Interviewer: The target is a DinB family protein.

Its sequence is: MDKPQKKAILEAFLGLYDFHTKLFHNVLVNVSDKDANNRLNTKANHMAWIAGSLLQQRYFLGETVGINLQQTSPQFFENFKGIQDNVTYPPLAEYIKDWDAISQVLKDAFANLSEEALNGPDPMKMPGGDYTFLDSIIFCVDRESYCIGQLGLLRRQLGYDAMKYD

The starting binder is: MLSELGRRLKRRLIEVAREEGDDEAERLVRKPIGDDPSDEELVSFLQWLYMAIAWESPVNEIVFDEVDEFLEEVKRRR

Predicted starting complex, target first:
């Protein structure tokens, strides 16, 4: 039997997933918690919100594959909350700890998904179509790339060195 | 079909998008699946907007209390 098509597609995106796992660390190196909570007098999301939203996203995906791990401070993103100006978000070290706790476990769970599971319904119920579970994973991996790019830009605007890629 | 809280939230989201003068945000907020979504479809739409880049706009941050009220009610029913 030839390799199922959705599993082959997922394997390619797991390569990006691994790259993003590393870049989440790298983009936050040396950034202070104070700077991470700084919106730079703009309406843009700050680094603490963007990084926290990526963490919450991986824990959401963990739930969809039956992983029994909990974030340390889930309340900040509960009910799909946007950024709150009067809130100090959790320290970046806490984000890193929670990220490290789930990232390999989630990847392993994705690698074990059957073709049937990947053809199943999108757990996000994204509007406008009959999306599959694979589509939701792809959307989330794509969002990580976008958000890490935003973090990299904000890191530079705050005066830090460019993130490393290795 | 939307509950009373669901209708109030949808109306409030449209109001805020208009007040901000953001035609794209208003169009996106008016786009729940179908003309008559359920509360569950509105939840899914809110999750999608939260995850979509468009929520870098202030719409979601301005209506926090309405979103919280709606989502807590939906959770309580389940």
């Amino acid at each position: 039997m030839d390799k199922p098509q959705k599993k082959a597609i997922l394997e390619a995106f797991l390569g990006l997933y691994d790259f993003h796992t590393k870049l989440f660390h790298n983009v936050l190196v040396n950034v202070s918690d104070k700077d991470a909570n700084n919106r730079l007098n703009t309406k843009a999301n700050h680094m603490a919100w963007i990084a926290g939203s990526l963490l919450q996203q991986r824990y959401f995906l963990g739930e969809t594959v039956g992983i029994n791990l909990q974030q340390t401070s889930p309340q900040f993103f509960e009910n799909f909350k946007g950024i709150q100006d009067n809130v100090t978000y959790p320290p970046l070290a806490e984000y890193i700890k929670d990220w490290d706790a789930i990232s390999q476990v989630l990847k392993d769970a994705f690698a074990n998904l059957s073709e049937e599971a990947l053809n199943g319904p999108d757990p996000m119920k994204m509007p406008g179509g009959d999306y599959t579970f694979l589509d939701s994973i792809i959307f989330c991996v794509d969002r990580e790339s976008y958000c890490i790019g935003q973090l990299g830009l904000l890191r530079r605007q705050l005066g830090y060195d460019a993130m490393k890629y290795d | 079909m939307l509950s009373e809280l669901g209708r109030r939230l949808k109306r409030r989201l449209i109001e805020v998008a208009r007040e901000e003068g953001d035609d794209e945000a208003e169009r996106l907020v008016r786009k729940p699946i179908g003309d008559d979504p359920s509360d569950e479809e509105l939840v899914s739409f809110l999750q999608w907007l939260y995850m979509a880049i468009a929520w870098e706009s202030p719409v979601n941050e301005i209506v926090f209390d309405e979103v919280d009220e709606f989502l807590e009610e939906v959770k309580r029913r389940r």

Designer: Every structure and outcome here is a computed prediction rather than a measurement.

Interviewer: The first trial changes the binder's glutamate 61 to tryptophan, in helix 4. The glutamate forms a salt bridge with target Arg39, rests against Ile83 and lies near the like-charged Asp85. Does the edit make the binder less effective?

Designer: Yes, it is predicted to be less effective, so the starting design remains the incumbent. The variant has no reliable placement on the target. A bulky aromatic ring may be a poor match for this charged patch.

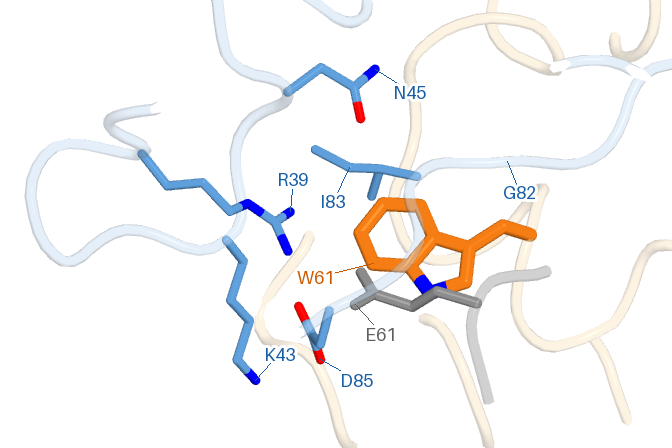
Glutamate 61 to tryptophan, with the old side chain gray, the new one orange, and target residues including Arg39, Ile83 and Asp85 blue. The close-ups each come from a single predicted structure, whose polar contacts are dashed; a bond that most other predictions lack is treated as absent in the text.

Interviewer: Next is tryptophan 55 to asparagine, in a binder loop where the tryptophan only grazes target Asn45. How does this variant rank against the incumbent?

Designer: Above it in predicted binding, so it becomes the incumbent. Asn55 sits against target Asn45 and hydrogen bonds to both it and Gln150. A smaller side chain probably settles into a site that the large ring makes little use of.

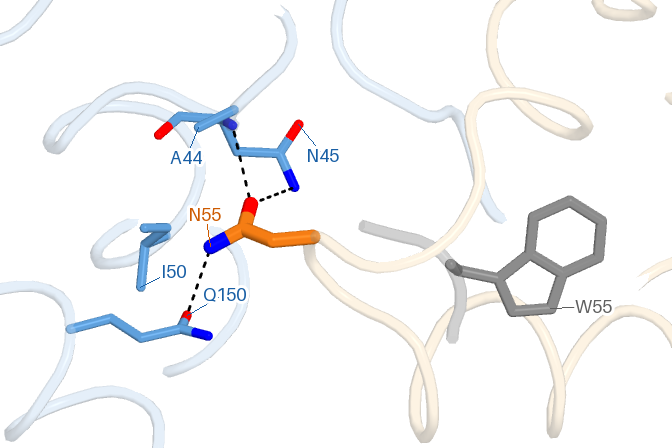
Tryptophan 55 to asparagine near target Asn45, Ile50 and Gln150, with the old binder laid onto the new pose.

Interviewer: In helix 3, binder Met51 touches target Gln57, Met124, Phe139 and Arg143, and its backbone hydrogen bonds to that arginine. Does methionine 51 to leucine cost us any binding?

Designer: No, predicted binding holds about steady, and the incumbent keeps methionine. Leucine retains target Phe139, Arg143 and the backbone bond while giving up Gln57 and Met124. A hydrophobic residue of similar size seems to be enough.

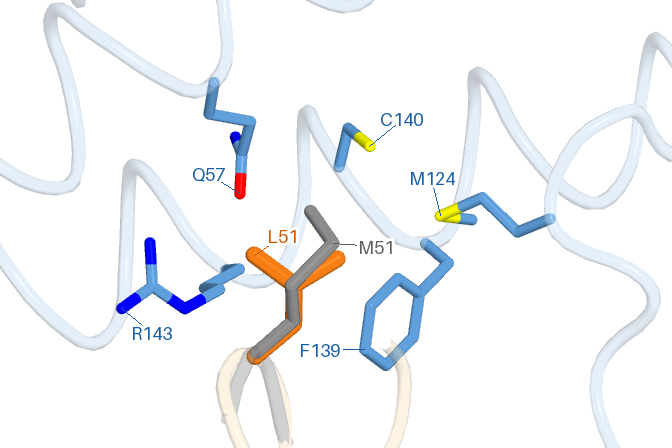
Methionine 51 to leucine among target Gln57, Met124, Phe139 and Arg143.

Interviewer: Binder Phe64, in helix 4, lies against target Lys81 and Gln84. Does phenylalanine 64 to leucine leave the binder less effective?

Designer: Yes, far less effective in the prediction, and the edit is dropped. No dependable pose emerges, so I can only infer that a broad, flat ring covers this target loop in a way that branched leucine cannot.

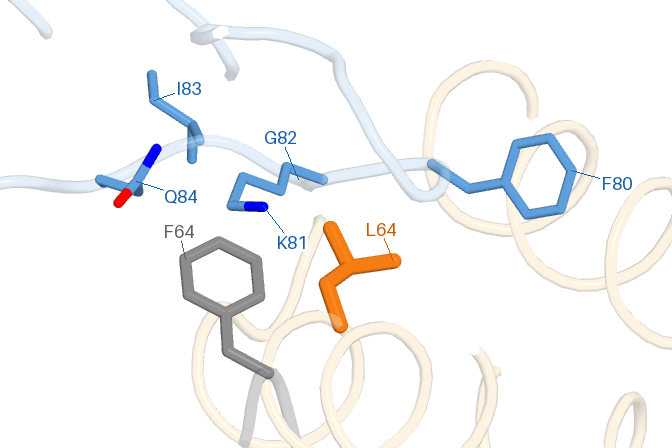
Phenylalanine 64 to leucine near target Lys81 and Gln84, with the variant laid onto the earlier design's pose.

Interviewer: Binder Leu46, in helix 3, contacts target Phe80. Where does leucine 46 to phenylalanine rank?

Designer: Far below the incumbent in computed binding, so leucine stays. The variant cannot be placed with confidence. Two aromatic rings can pair well, but there may be no room for the larger, stiffer side chain here.

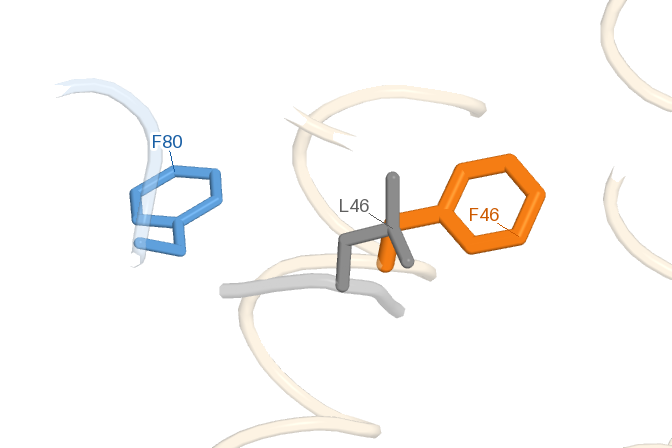
Leucine 46 to phenylalanine beside target Phe80, with the variant laid onto the earlier design's pose.

Interviewer: Back to binder Met51, nestled among target Gln57, Met124, Phe139 and Arg143. Is there a cost to changing methionine 51 to tryptophan?

Designer: Yes, a large loss of predicted binding, and methionine stays again. The bound arrangement is uncertain. Since leucine is tolerated, the likely problem is size: the site appears to take a medium hydrophobic chain but not a rigid double ring.

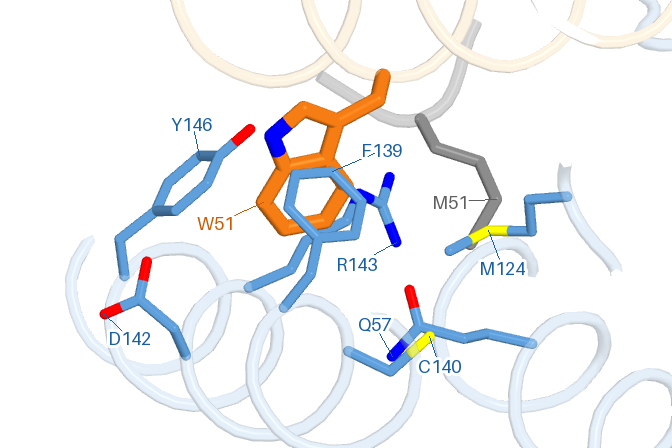
Methionine 51 to tryptophan near target Gln57, Met124, Phe139 and Arg143, with the variant laid onto the earlier design's pose.

Interviewer: Binder Asn60, in helix 4, makes only glancing contact with target Phe80 and Gly82. Does asparagine 60 to phenylalanine weaken the binder?

Designer: No, it is predicted to be far more effective, and the edit joins Asn55 in the incumbent. The ring packs against target Phe80, and the residue's backbone hydrogen bonds to that of Gly82. Filling the space beside Phe80 with a nonpolar surface plausibly drives the gain.

Contacts shift elsewhere too. Binder Lys31 reaches target Pro127, binder Glu41 meets target Lys125, and binder Ser44 bonds to the backbone of target Pro123. Meanwhile binder Pro32 leaves target Pro127, and binder Tyr50 loses target Gln56 and Phe77.

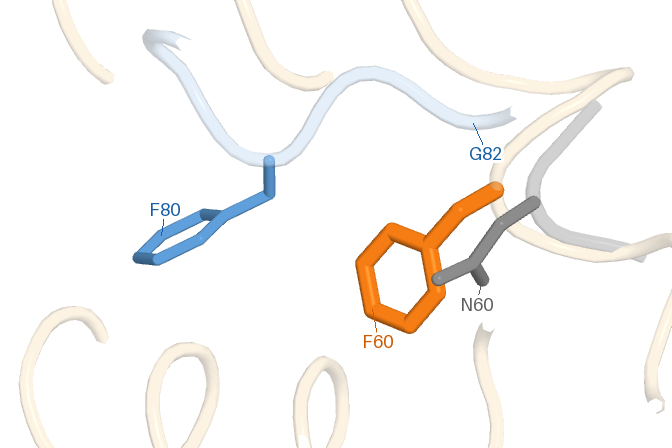
Asparagine 60 to phenylalanine beside target Phe80 and Gly82.

Interviewer: Binder Asn55 now hydrogen bonds to target Arg143 and Gln150, and through its backbone to Asn45. How does asparagine 55 to valine compare with the incumbent?

Designer: About level in modelled binding, so asparagine is retained. Valine keeps the backbone bond and trades the side-chain bonds for packing against target Trp49 and Ile50. The site seems to offer a compact residue both polar and nonpolar partners.

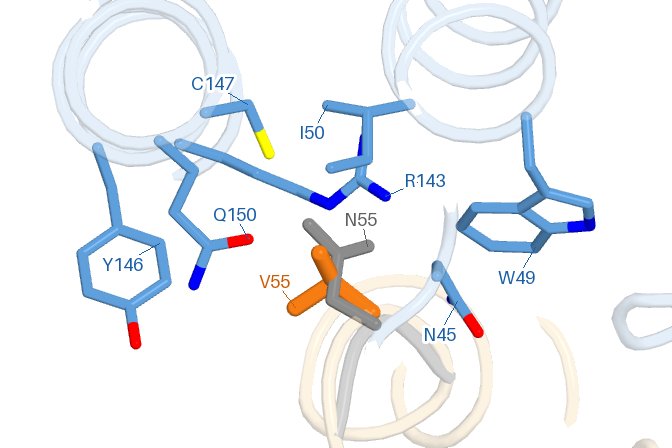
Asparagine 55 to valine among target Asn45, Trp49, Ile50, Arg143 and Gln150.

Interviewer: Binder Glu61 still pairs with target Arg39, touching Ile83 and sitting near Asp85. Do we give up any binding with glutamate 61 to leucine?

Designer: Yes, the predicted loss is large, and glutamate stays. Leucine hardly reaches target Gly82 and Ile83, and the salt bridge is gone. Despite some new contacts elsewhere, binder Phe60 loses its backbone bond to target Gly82, and binder Asn55 its bond to target Arg143. As with tryptophan, a sizeable greasy side chain may sit badly in these polar surroundings.

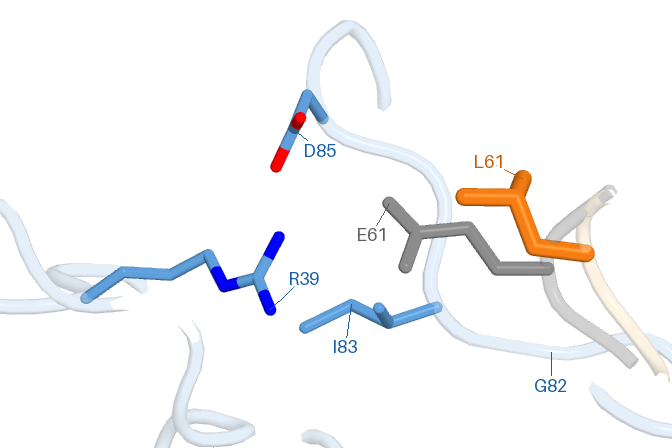
Glutamate 61 to leucine near target Arg39, Gly82, Ile83 and Asp85.

Interviewer: Binder Phe60 leans on target Phe80 and shares a backbone bond with Gly82. Is the binder less effective after changing phenylalanine 60 to isoleucine?

Designer: Yes, far less by prediction, so the ring is kept. Isoleucine only brushes those two residues, and the contacts that binder Lys31, Glu41 and Ser44 gained alongside phenylalanine disappear. Hydrophobicity alone looks insufficient; the ring's reach and flat face probably matter.

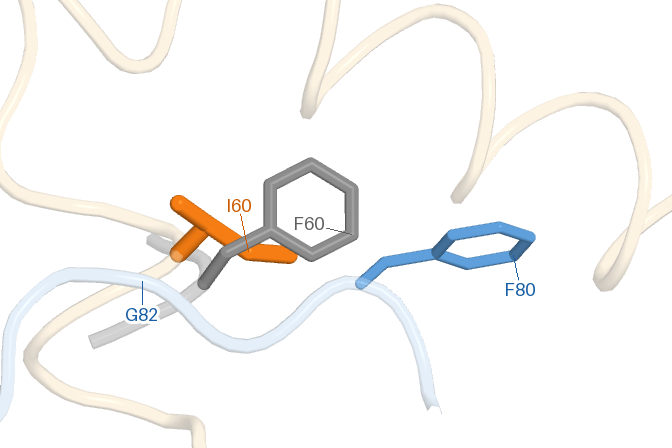
Phenylalanine 60 to isoleucine beside target Phe80 and Gly82.

Interviewer: Returning to binder Leu46 and its contact with target Phe80, where does leucine 46 to aspartate stand?

Designer: Far below the incumbent in expected binding, and it is not carried forward. There is no trustworthy pose, but burying a charge beside an aromatic ring is likely to be costly. Together with the phenylalanine result, this suggests that both size and nonpolar character count here.

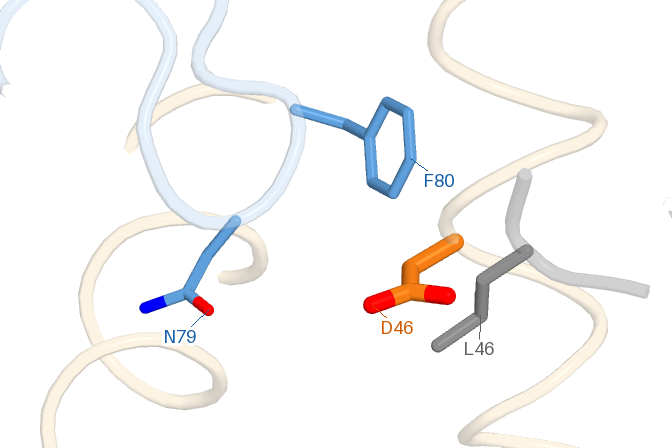
Leucine 46 to aspartate near target Asn79 and Phe80.

Interviewer: Binder Asp68, in helix 4, hydrogen bonds to target Asn79. Does aspartate 68 to histidine cost anything?

Designer: No, computed binding is about the same, and the incumbent keeps aspartate. Histidine also bonds to Asn79, which suggests that a polar partner serves here with or without a negative charge.

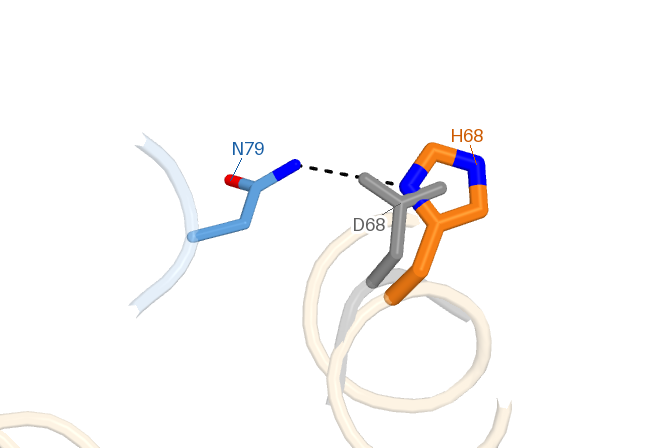
Aspartate 68 to histidine beside target Asn79.

Interviewer: Now glutamate 61 to proline, again replacing the binder's contacts with target Arg39 and Ile83, close to Asp85. Does that make it less effective?

Designer: No, it is predicted to be about equally effective, though the incumbent is unchanged. Proline rests on target Gly82, and binder Phe64 picks up target Lys81. The salt bridge and binder Phe60's backbone bond both go, so neither appears essential, and their loss alone cannot explain the leucine result. Compact proline may suit this spot near the start of the helix, and it removes a like charge beside target Asp85.

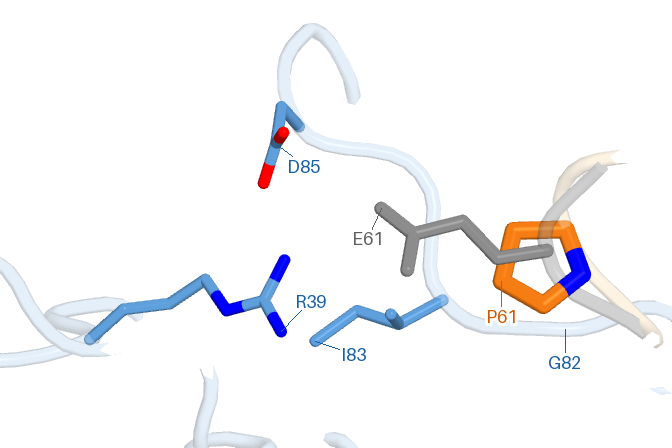
Glutamate 61 to proline near target Arg39, Gly82, Ile83 and Asp85.

Interviewer: In the binder's loop, Ala54 touches target Trp49 and makes a backbone bond to Asn45. How does alanine 54 to methionine rank?

Designer: Below the incumbent in predicted binding, so alanine stays. Methionine keeps both contacts and adds target Arg143, and binder Glu20 gains a salt bridge with target Lys43. However, binder Lys31, Glu41 and Ser44 lose contacts with the target loop spanning Pro123 to Pro127. The extra bulk may shift how the binder sits.

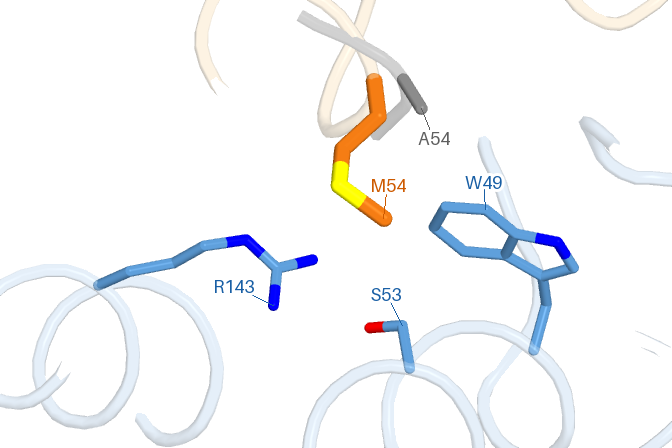
Alanine 54 to methionine near target Trp49, Ser53 and Arg143.

Interviewer: Binder Trp48, in helix 3, spans target Met124, Met126, Pro127 and Phe139. Does tryptophan 48 to valine cost us binding?

Designer: Yes, modelled binding falls, and tryptophan is kept. Valine reaches only Met126 and Pro127, and the same contacts from binder Lys31, Glu41 and Ser44 are lost. The broad ring probably bridges a hydrophobic patch too wide for valine.

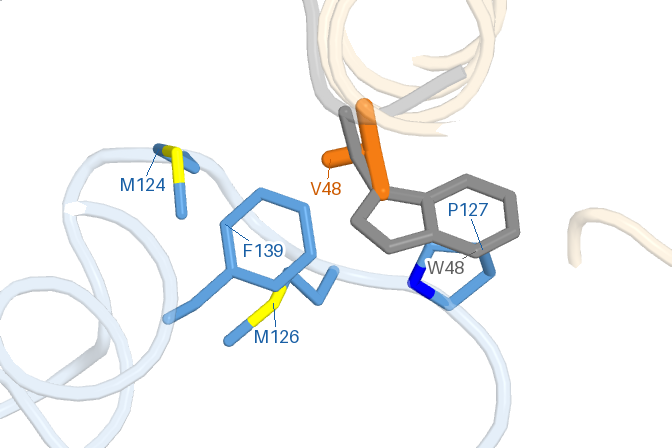
Tryptophan 48 to valine among target Met124, Met126, Pro127 and Phe139.

Interviewer: Binder Leu71, in helix 4, sits against target Asn79 and Phe80. Where does leucine 71 to valine rank?

Designer: Above the incumbent in predicted binding, and it takes over. Valine touches the same two residues. Binder Val43 now meets target Phe80 and binder Asn55 meets target Tyr146, although binder Glu72 comes near the like-charged target Glu78. The local contacts don't explain the gain; perhaps the shorter chain lets the helices settle closer.

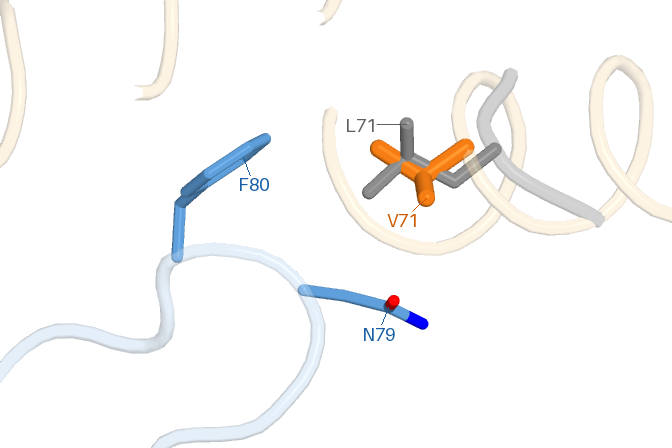
Leucine 71 to valine beside target Asn79 and Phe80.

Interviewer: Which design is best overall?

Designer: The one carrying tryptophan 55 to asparagine, asparagine 60 to phenylalanine and leucine 71 to valine. It is predicted to bind far better than the start, with a confidently modelled interface.

Its sequence is: MLSELGRRLKRRLIEVAREEGDDEAERLVRKPIGDDPSDEELVSFLQWLYMAIANESPVFEIVFDEVDEFVEEVKRRR

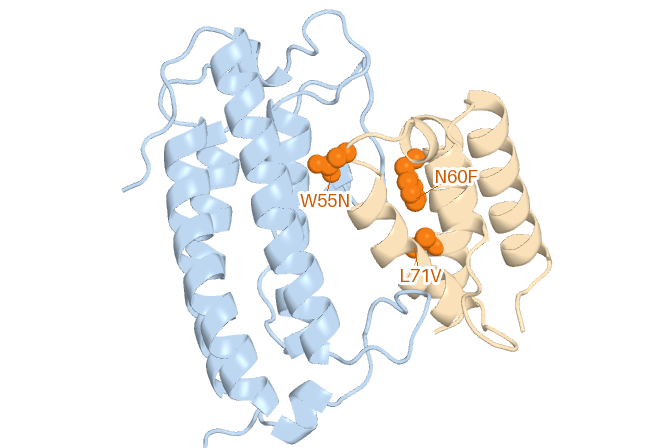
The whole final complex, with the target pale blue, the binder pale orange and the side chains that differ from the start as orange spheres.

Interviewer: So what does this target want from a binder?

Designer: The predictions favor closely fitted nonpolar packing around target Phe80, with phenylalanine at binder position 60, leucine at 46 and valine at 71. Nearby, they favor phenylalanine at 64 against target Gln84. Toward target Met124 and Phe139, they prefer broad tryptophan at binder position 48 and a medium hydrophobic chain, methionine or leucine, at 51.

In the binder's loop they favor compact residues: alanine at 54, and asparagine or valine at 55. Position 68 accepts aspartate or histidine as a hydrogen bond partner for target Asn79, and 61 accepts glutamate or proline.

They disfavor added bulk at binder positions 46, 51 and 54, aspartate at 46, tryptophan at 55, leucine or tryptophan at 61, and smaller branched chains in place of the rings at 48, 60 and 64.